# What a nanobody needs against a Paenibacillaceae site-specific integrase

The target is a site-specific integrase from Paenibacillaceae, possibly a single domain of it, and the binder is a nanobody.

Target sequence: MTKRCIDDLIDSFTVYLEINRNYSKGTVENYNRTMVRLASWLKETRNITYIEDITANDLQLFLGTLKHPKHTTNTNKRHPKLGTVFAATTRARIISSIKQFFKWAVKQQYLRYDVSQL

Starting binder sequence: QVQLQESGGGLVQAGGSLRVSCAASGRTFSNLAMAWFRQAPGKEREFLAAMRRFGATHYGDSVRGRFTISRDYAKNSVDLQLDGLRPEDTAVYYCAAMYFFFSGSPEESVDYWGQGTQVTVSS

Structure prediction before any mutation:
Amino acid sequence: MTKRCIDDLIDSFTVYLEINRNYSKGTVENYNRTMVRLASWLKETRNITYIEDITANDLQLFLGTLKHPKHTTNTNKRHPKLGTVFAATTRARIISSIKQFFKWAVKQQYLRYDVSQL
Amino acid sequence: QVQLQESGGGLVQAGGSLRVSCAASGRTFSNLAMAWFRQAPGKEREFLAAMRRFGATHYGDSVRGRFTISRDYAKNSVDLQLDGLRPEDTAVYYCAAMYFFFSGSPEESVDYWGQGTQVTVSS
Repeated sequence: MTKRCIDDLIDSFTVYLEINRNYSKGTVENYNRTMVRLASWLKETRNITYIEDITANDLQLFLGTLKHPKHTTNTNKRHPKLGTVFAATTRARIISSIKQFFKWAVKQQYLRYDVSQL
Repeated sequence: QVQLQESGGGLVQAGGSLRVSCAASGRTFSNLAMAWFRQAPGKEREFLAAMRRFGATHYGDSVRGRFTISRDYAKNSVDLQLDGLRPEDTAVYYCAAMYFFFSGSPEESVDYWGQGTQVTVSS
């Protein structure tokens, strides 16, 4: 009935990781950055702000944006375009972070099923 | 750039209350975690309270339910309510902003500092 804002849940998830899981600052910050990036993309591109409105297709579309850099030069970048192997490991960490968020949200009963498992 | 403006400091009698406020510049206010610190003469800066980007709060051990961080949506500010003030609460109170708040190292997380506002508690 009451829809839950993705933003509010990101704060709650961040506290959970820091306090209940006792993760390091860098680890918690990386999770938080990933979830903020997803939330911003969902709001701006899909017009989604409630966790219940996220579909598996939305998540797959977001992950697709990580494989296809926009038309920009790679000058001054630390991660050259040949870094497909590097991008793959980064993408895996992003996927894992998103899955952990949805698993946590289901455990907290904010969602009935985990859309990230599809 | 982010600019922080504190207000509400002053002189108050022991046992009294005071509200200090912090406004961040521009529309980026909602993108920042906000925090309050204080520094008494000759002491290290002390973390008091933080509000994460989306509203979750965290308090330092020293305030123990006497201080309350809140957002004033009408003024677009983050406030610290200081209750049960004692002379040892006399300090400069600093507003801080950061892109990511981590409670294990709150001062190391700060990206922007305010100028500070003096709170003096007389006996």

Nothing here was measured in a laboratory: the structures are computed, and each effect is a call based on how favorably a structure prediction model rates the interface. Residues are numbered sequentially along each chain as shown.

## F to Q at position 54 and F to L at position 102

Q: The starting design is the first parent. A candidate makes two changes: F to Q at position 54 in CDR2, and F to L at position 102 in CDR3. How does it compare?

A: It ranks far lower in the prediction, so the parent stays. In the parent, the binder's F54 packs against the target's D7, I10, D11 and V36, and its backbone hydrogen-bonds to D11. The binder's F102 rests on E18, S24 and K25. With both changed, the model no longer settles on a trustworthy placement, so the new side chains have no contacts to read. Losing two aromatic rings at once probably costs packing, but the pair cannot say which loss matters more.

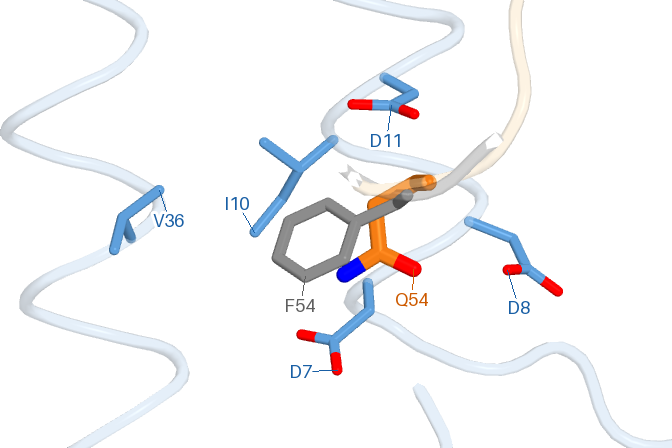
F to Q at position 54, with the old side chain gray, the new one orange and target residues D7, D8, I10, D11 and V36 blue; the variant is laid onto the earlier design's pose. In every panel, a dashed line is a polar contact in that particular model; only those that persist from model to model count as bonds in the text.

## F to H at position 54 and F to V at position 102

Q: The same two positions change again, now F to H at 54 and F to V at 102. H keeps a ring but is more polar; V is small and greasy. What happens?

A: Predicted affinity decreases sharply, and the parent is kept. The contacts at stake are the same: F54 against D7, I10, D11 and V36, and F102 against E18, S24 and K25. Again no reliable placement emerges. One reading is that H is too polar to replace F beside I10 and V36, while V is too small to cover what F102 covers. The two effects remain tangled.

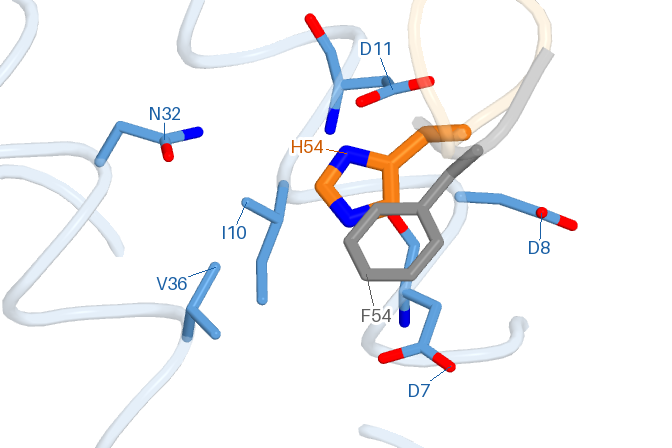
F to H at position 54, near target residues D7, D8, I10, D11, N32 and V36, with the variant laid onto the earlier design's pose.

## A to M at position 56 and F to L at position 100

Q: This candidate enlarges a CDR2 side chain, A to M at position 56, and replaces a CDR3 ring, F to L at position 100. Does the exchange pay?

A: It comes out about level with the parent, which therefore stays. The binder sits differently on the target, though. A56 touches D11 and hydrogen-bonds to it through its backbone; M56 instead packs against D7 and V36. F100 lies against T14, V28, E29 and N32, whereas L100 lies against D11 and V15. Both new side chains are nonpolar and find other surfaces to cover, which may be why the prediction holds steady. Because the pose moves, this says little about either change in the original arrangement.

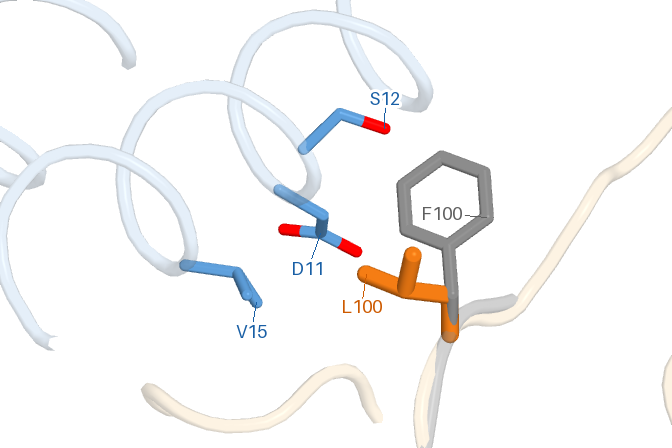
F to L at position 100, near target residues D11, S12 and V15, with the old binder laid onto the new pose.

## A to M at position 56 and F to W at position 102

Q: A to M at position 56 returns, this time with F to W at position 102, a larger aromatic side chain. Where does this candidate land?

A: It ranks higher than the parent and becomes the new parent. M56 keeps the backbone hydrogen bond to D11 and now packs on S12 and V15 as well as D11. W102 keeps F102's contacts with E18, S24 and K25 and adds V28. There are small losses: R52 no longer packs on V15, and F54's backbone gives up its hydrogen bond to D11. The likely gain is extra nonpolar surface at both positions, though credit cannot be divided between them.

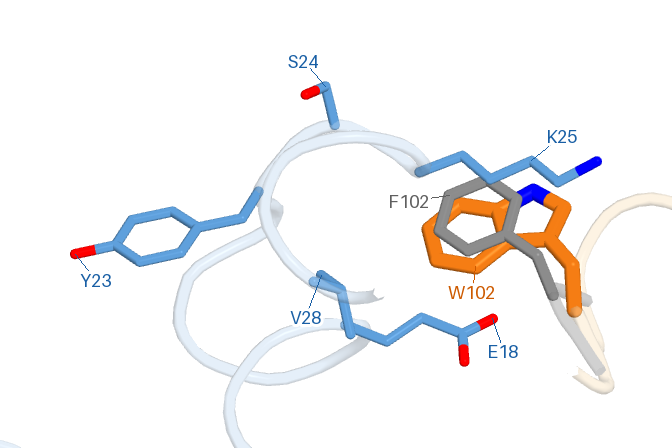
F to W at position 102, near target residues E18, Y23, S24, K25 and V28.

## S to Y at position 109

Q: One change only: S to Y at position 109, late in CDR3. Can a single aromatic residue matter here?

A: Yes: predicted affinity increases, and Y109 is carried forward. The parent's S109 only grazes the target's K25, while Y109 packs against it. A broad aromatic ring plausibly suits the long, positively charged side chain of K25 better than a small S does. Since nothing else changes, the gain belongs to this position.

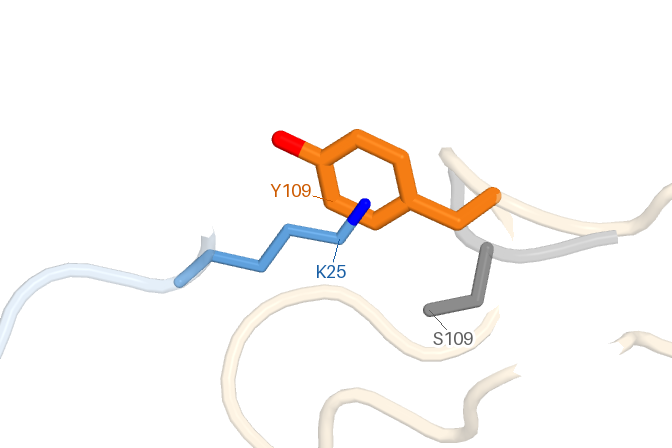
S to Y at position 109, beside target residue K25.

## R to N at position 52 and W to F at position 102

Q: The next candidate changes R to N at position 52 in CDR2 and takes position 102 from W back to F. What does the prediction make of it?

A: It falls far behind, and the parent stays. R52 packs on D11 and forms a salt bridge with E18; W102 covers E18, S24, K25 and V28. After the changes, no placement is predicted with confidence. N carries no charge, so it cannot replace the salt bridge, which may account for much of the loss. F102 did serve in the starting design, but with different neighbors, so its share here is unresolved.

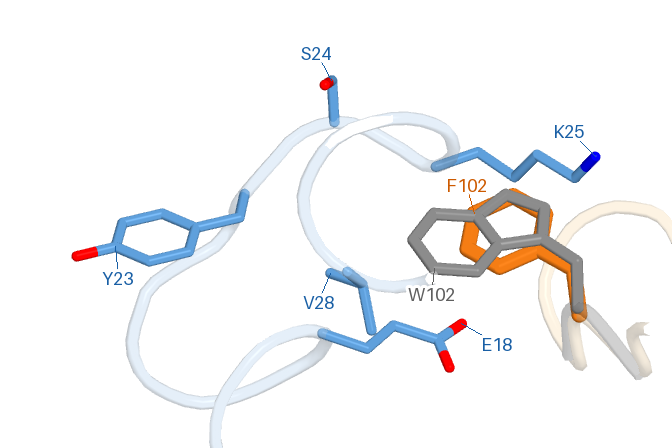
W to F at position 102, near target residues E18, Y23, S24, K25 and V28, with the variant laid onto the earlier design's pose.

## S to T at position 103 and E to R at position 108

Q: Two CDR3 changes come together: S to T at position 103, which adds a methyl group, and E to R at position 108, which reverses a charge. Better, worse or neither?

A: This candidate comes out ahead in the prediction and becomes the parent. T103 keeps both of S103's hydrogen bonds to E18, one from the backbone and one from the side chain, and also packs against E18. Position 108 has no lasting target contact before or after. The added bulk of T is a reasonable explanation, but R108 was not tested alone and could contribute in a way the contacts do not show.

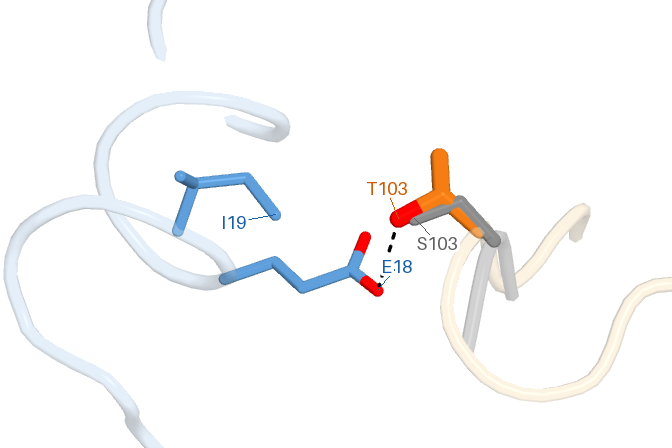
S to T at position 103, near target residues E18 and I19.

## M to G at position 56 and Y to S at position 109

Q: Here M becomes G at position 56 and Y becomes S at position 109, so two side chains shrink. How much do they matter?

A: Predicted affinity decreases by a large margin, and the parent is retained. M56 packs on D11, S12 and V15, with a backbone hydrogen bond to D11, and Y109 packs on K25. Once both are trimmed, the predicted placement becomes unreliable. G has no side chain to cover the target, and S offers little, so lost packing is the natural suspect. S109 was tolerated in an earlier parent, but that does not isolate the effect of G56.

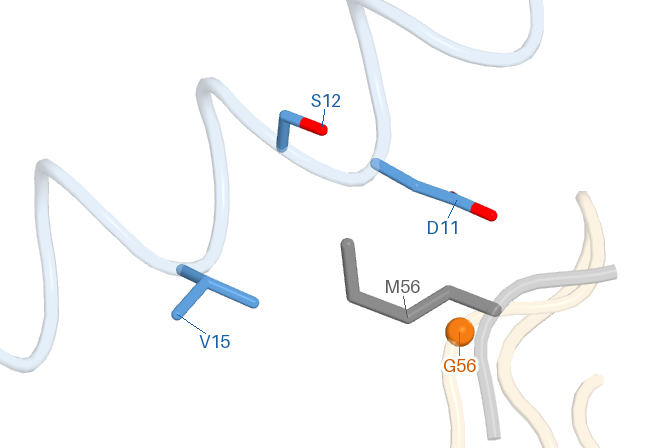
M to G at position 56, near target residues D11, S12 and V15.

## Y to W at position 99 and W to Y at position 102

Q: Both changes trade one aromatic residue for another: Y to W at position 99 and W to Y at position 102. Does the order matter?

A: Hardly, as far as the prediction can tell: the candidate matches the parent, which stays. Position 99 makes no steady target contact with either residue. At 102, Y keeps the packing on E18, S24 and K25 and loses V28, but its side chain gains a hydrogen bond to the backbone of the target's Y23. Elsewhere, G55's backbone loses its hydrogen bond to D11. Y can both pack and hydrogen-bond, so its gain may offset the losses.

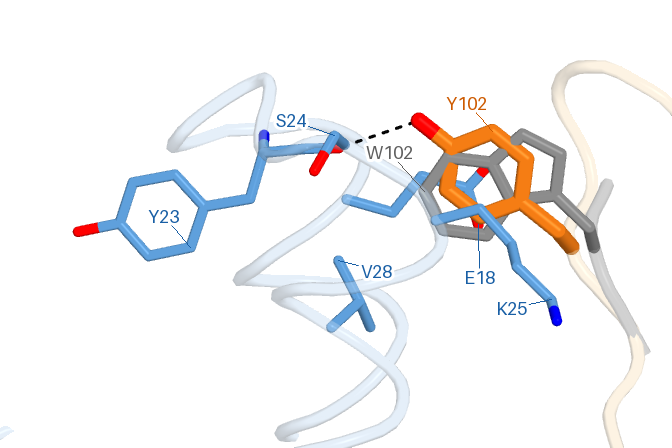
W to Y at position 102, near target residues E18, Y23, S24, K25 and V28.

## R to I at position 52

Q: Now position 52 changes alone, from R to I, exchanging a charged side chain for a greasy one. Can I hold this spot?

A: The model says no: the candidate ranks far below the parent, which stays. R52 packs on D11 and forms a salt bridge with E18, and with I52 the confident placement disappears. I has no charge to offer two acidic residues, which probably explains the drop. As the only change, R to I accounts for the whole effect.

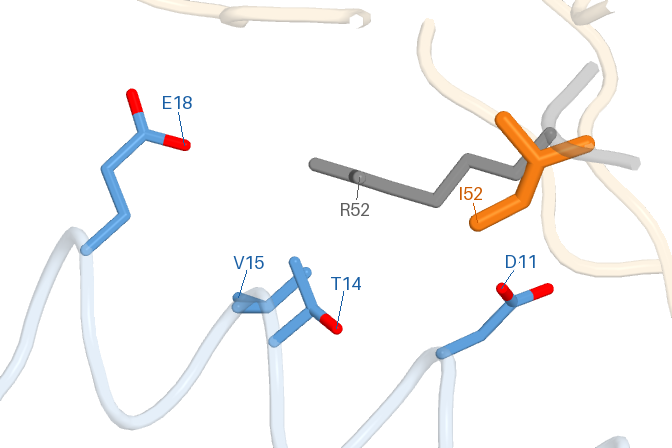
R to I at position 52, near target residues D11, T14, V15 and E18, with the variant laid onto the earlier design's pose.

## R to K at position 52 and R to Y at position 53

Q: This candidate keeps a positive charge at position 52, R to K, and changes its neighbor at 53 from R to Y. Is charge enough?

A: Not in this pairing: predicted affinity decreases sharply, and the parent remains. R52 has its salt bridge with E18 and its packing on D11, while R53 makes only glancing contact with V36. No dependable placement survives the changes. K is positive but lacks R's larger, flatter charged group, which may matter here. The change at 53 could also be responsible, so K52 is not settled.

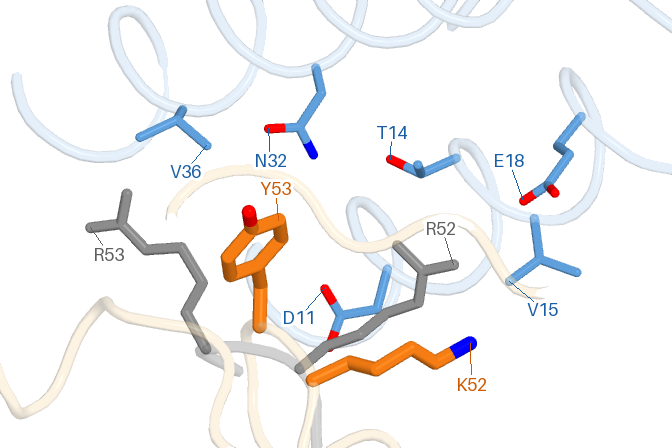
R to K at position 52 and R to Y at position 53, near target residues D11, T14, V15, E18, N32 and V36, with the variant laid onto the earlier design's pose.

## M to T at position 56 and F to Y at position 100

Q: M becomes T at position 56, and F becomes Y at position 100. Both new residues carry a hydroxyl. Does the interface welcome them?

A: The candidate falls far behind in the prediction, leaving the parent in place. M56 packs on D11, S12 and V15 and hydrogen-bonds to D11 through its backbone; F100 packs on T14, K25, V28, E29 and N32. With T56 and Y100, the model cannot place the binder confidently. Both changes add polarity where nonpolar side chains were packing, a plausible cause, but this pair leaves the blame shared.

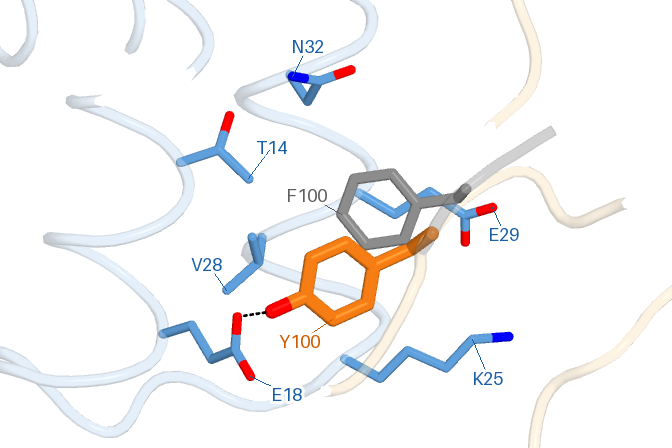
F to Y at position 100, near target residues T14, E18, K25, V28, E29 and N32.

## Y to S at position 99 and G to M at position 104

Q: In CDR3, Y becomes S at position 99 and G becomes M at position 104. Does a long side chain at 104 help?

A: There is no clear difference from the parent, which is kept. S99 merely grazes E29, where Y99 had no steady contact. M104 keeps G104's backbone hydrogen bond to E18 and adds packing on E18 and I19. Against that, G55's backbone loses its hydrogen bond to D11. The gain and loss may cancel, a reminder that more contact does not guarantee a better prediction.

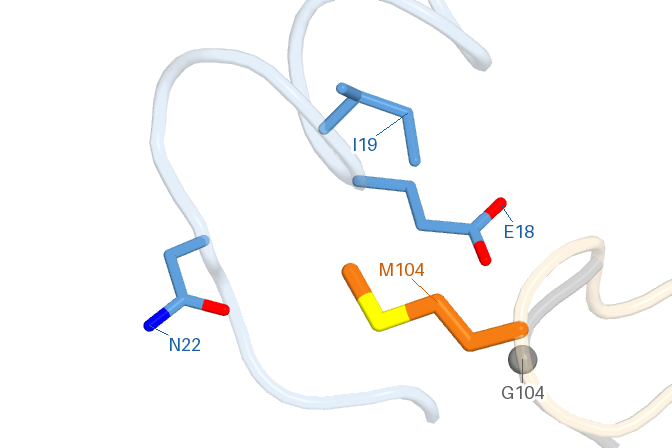
G to M at position 104, near target residues E18, I19 and N22.

## F to Y at position 100

Q: F to Y at position 100 now stands alone. What can one added hydroxyl do?

A: A great deal, by this prediction: the candidate ranks far lower, and the parent stays. Y100 still packs on T14, V28 and E29 but loses K25 and N32. F54's backbone regains a hydrogen bond to D11, yet the balance remains strongly unfavorable. The added polarity may suit this packed site poorly, though the lost contacts look modest beside so large a drop. With no other change present, the effect belongs to position 100.

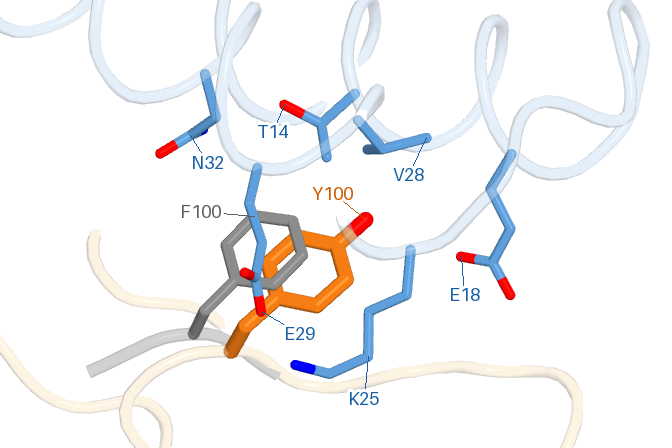
F to Y at position 100 as a single change, near target residues T14, E18, K25, V28, E29 and N32.

## F to L at position 54 and F to Y at position 100

Q: F to Y at position 100 is joined by F to L at position 54, which stays nonpolar but gives up the ring. Does L54 alter the picture?

A: Predicted affinity again decreases sharply, and the parent is unchanged. F54 packs on D7, I10, D11 and V36, and F100 on T14, K25, V28, E29 and N32; with both replaced, the confident placement is lost. Y100 alone already brings a large drop, so it probably drives much of this one. L54 does not rescue the design, but whether it does harm of its own cannot be read here.

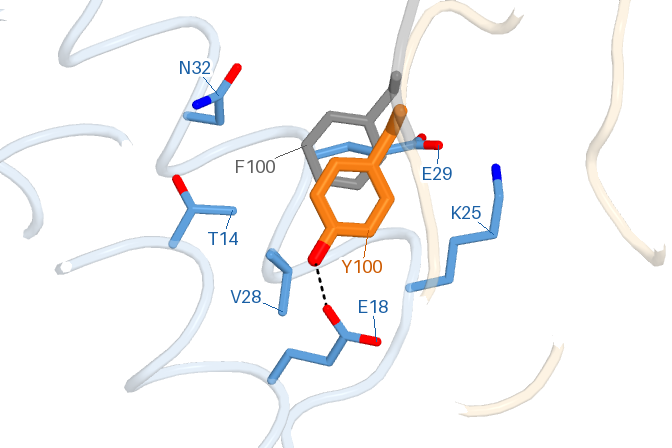
F to Y at position 100, made together with F to L at position 54, near target residues T14, E18, K25, V28, E29 and N32.

## The final design

The last parent is the best design overall, and it ranks far above the start in the prediction. It carries M56, W102, T103, R108 and Y109.

Final binder sequence: QVQLQESGGGLVQAGGSLRVSCAASGRTFSNLAMAWFRQAPGKEREFLAAMRRFGMTHYGDSVRGRFTISRDYAKNSVDLQLDGLRPEDTAVYYCAAMYFFWTGSPERYVDYWGQGTQVTVSS

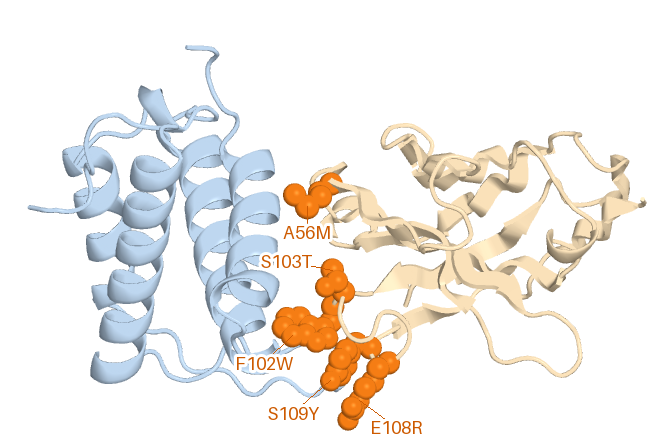
The whole final complex, with the target pale blue, the binder pale orange and the side chains that differ from the start shown as orange spheres.

## What this target wants from a binder

The predictions favor a positively charged anchor at position 52, facing the target's D11 and E18. R to I alone is enough to lose the confident placement. N and K also fail, but each came with another change, so K in particular deserves doubt.

Position 100 favors a nonpolar side chain, best seen as F against T14, K25, V28, E29 and N32. Y is strongly disfavored even alone; L held level only alongside M56 and in a different pose. Position 54 appears to want F against D7, I10, D11 and V36. Q, H and L all accompanied large drops, but never as single changes.

At position 102, a large aromatic residue looks best. W is in the final design, F served in the start, and Y held level alongside W99. L and V appeared only in candidates that fell sharply, each with a change at 54. Position 56 has room for M, which covers D11, S12 and V15; G and T came with large losses, again in company.

Near E18, position 103 favors a small hydroxyl side chain, with T adding packing to the hydrogen bonds S already makes. At 109, Y is the clearest single gain, covering K25. Positions 99 and 104 look more permissive, and 108 has no steady contact to explain any role.

What to avoid, then, is giving up the charge at 52, adding a hydroxyl to the ring at 100, or trimming several packing side chains at once. These are preferences of a model, and whether any of these designs really binds remains unknown.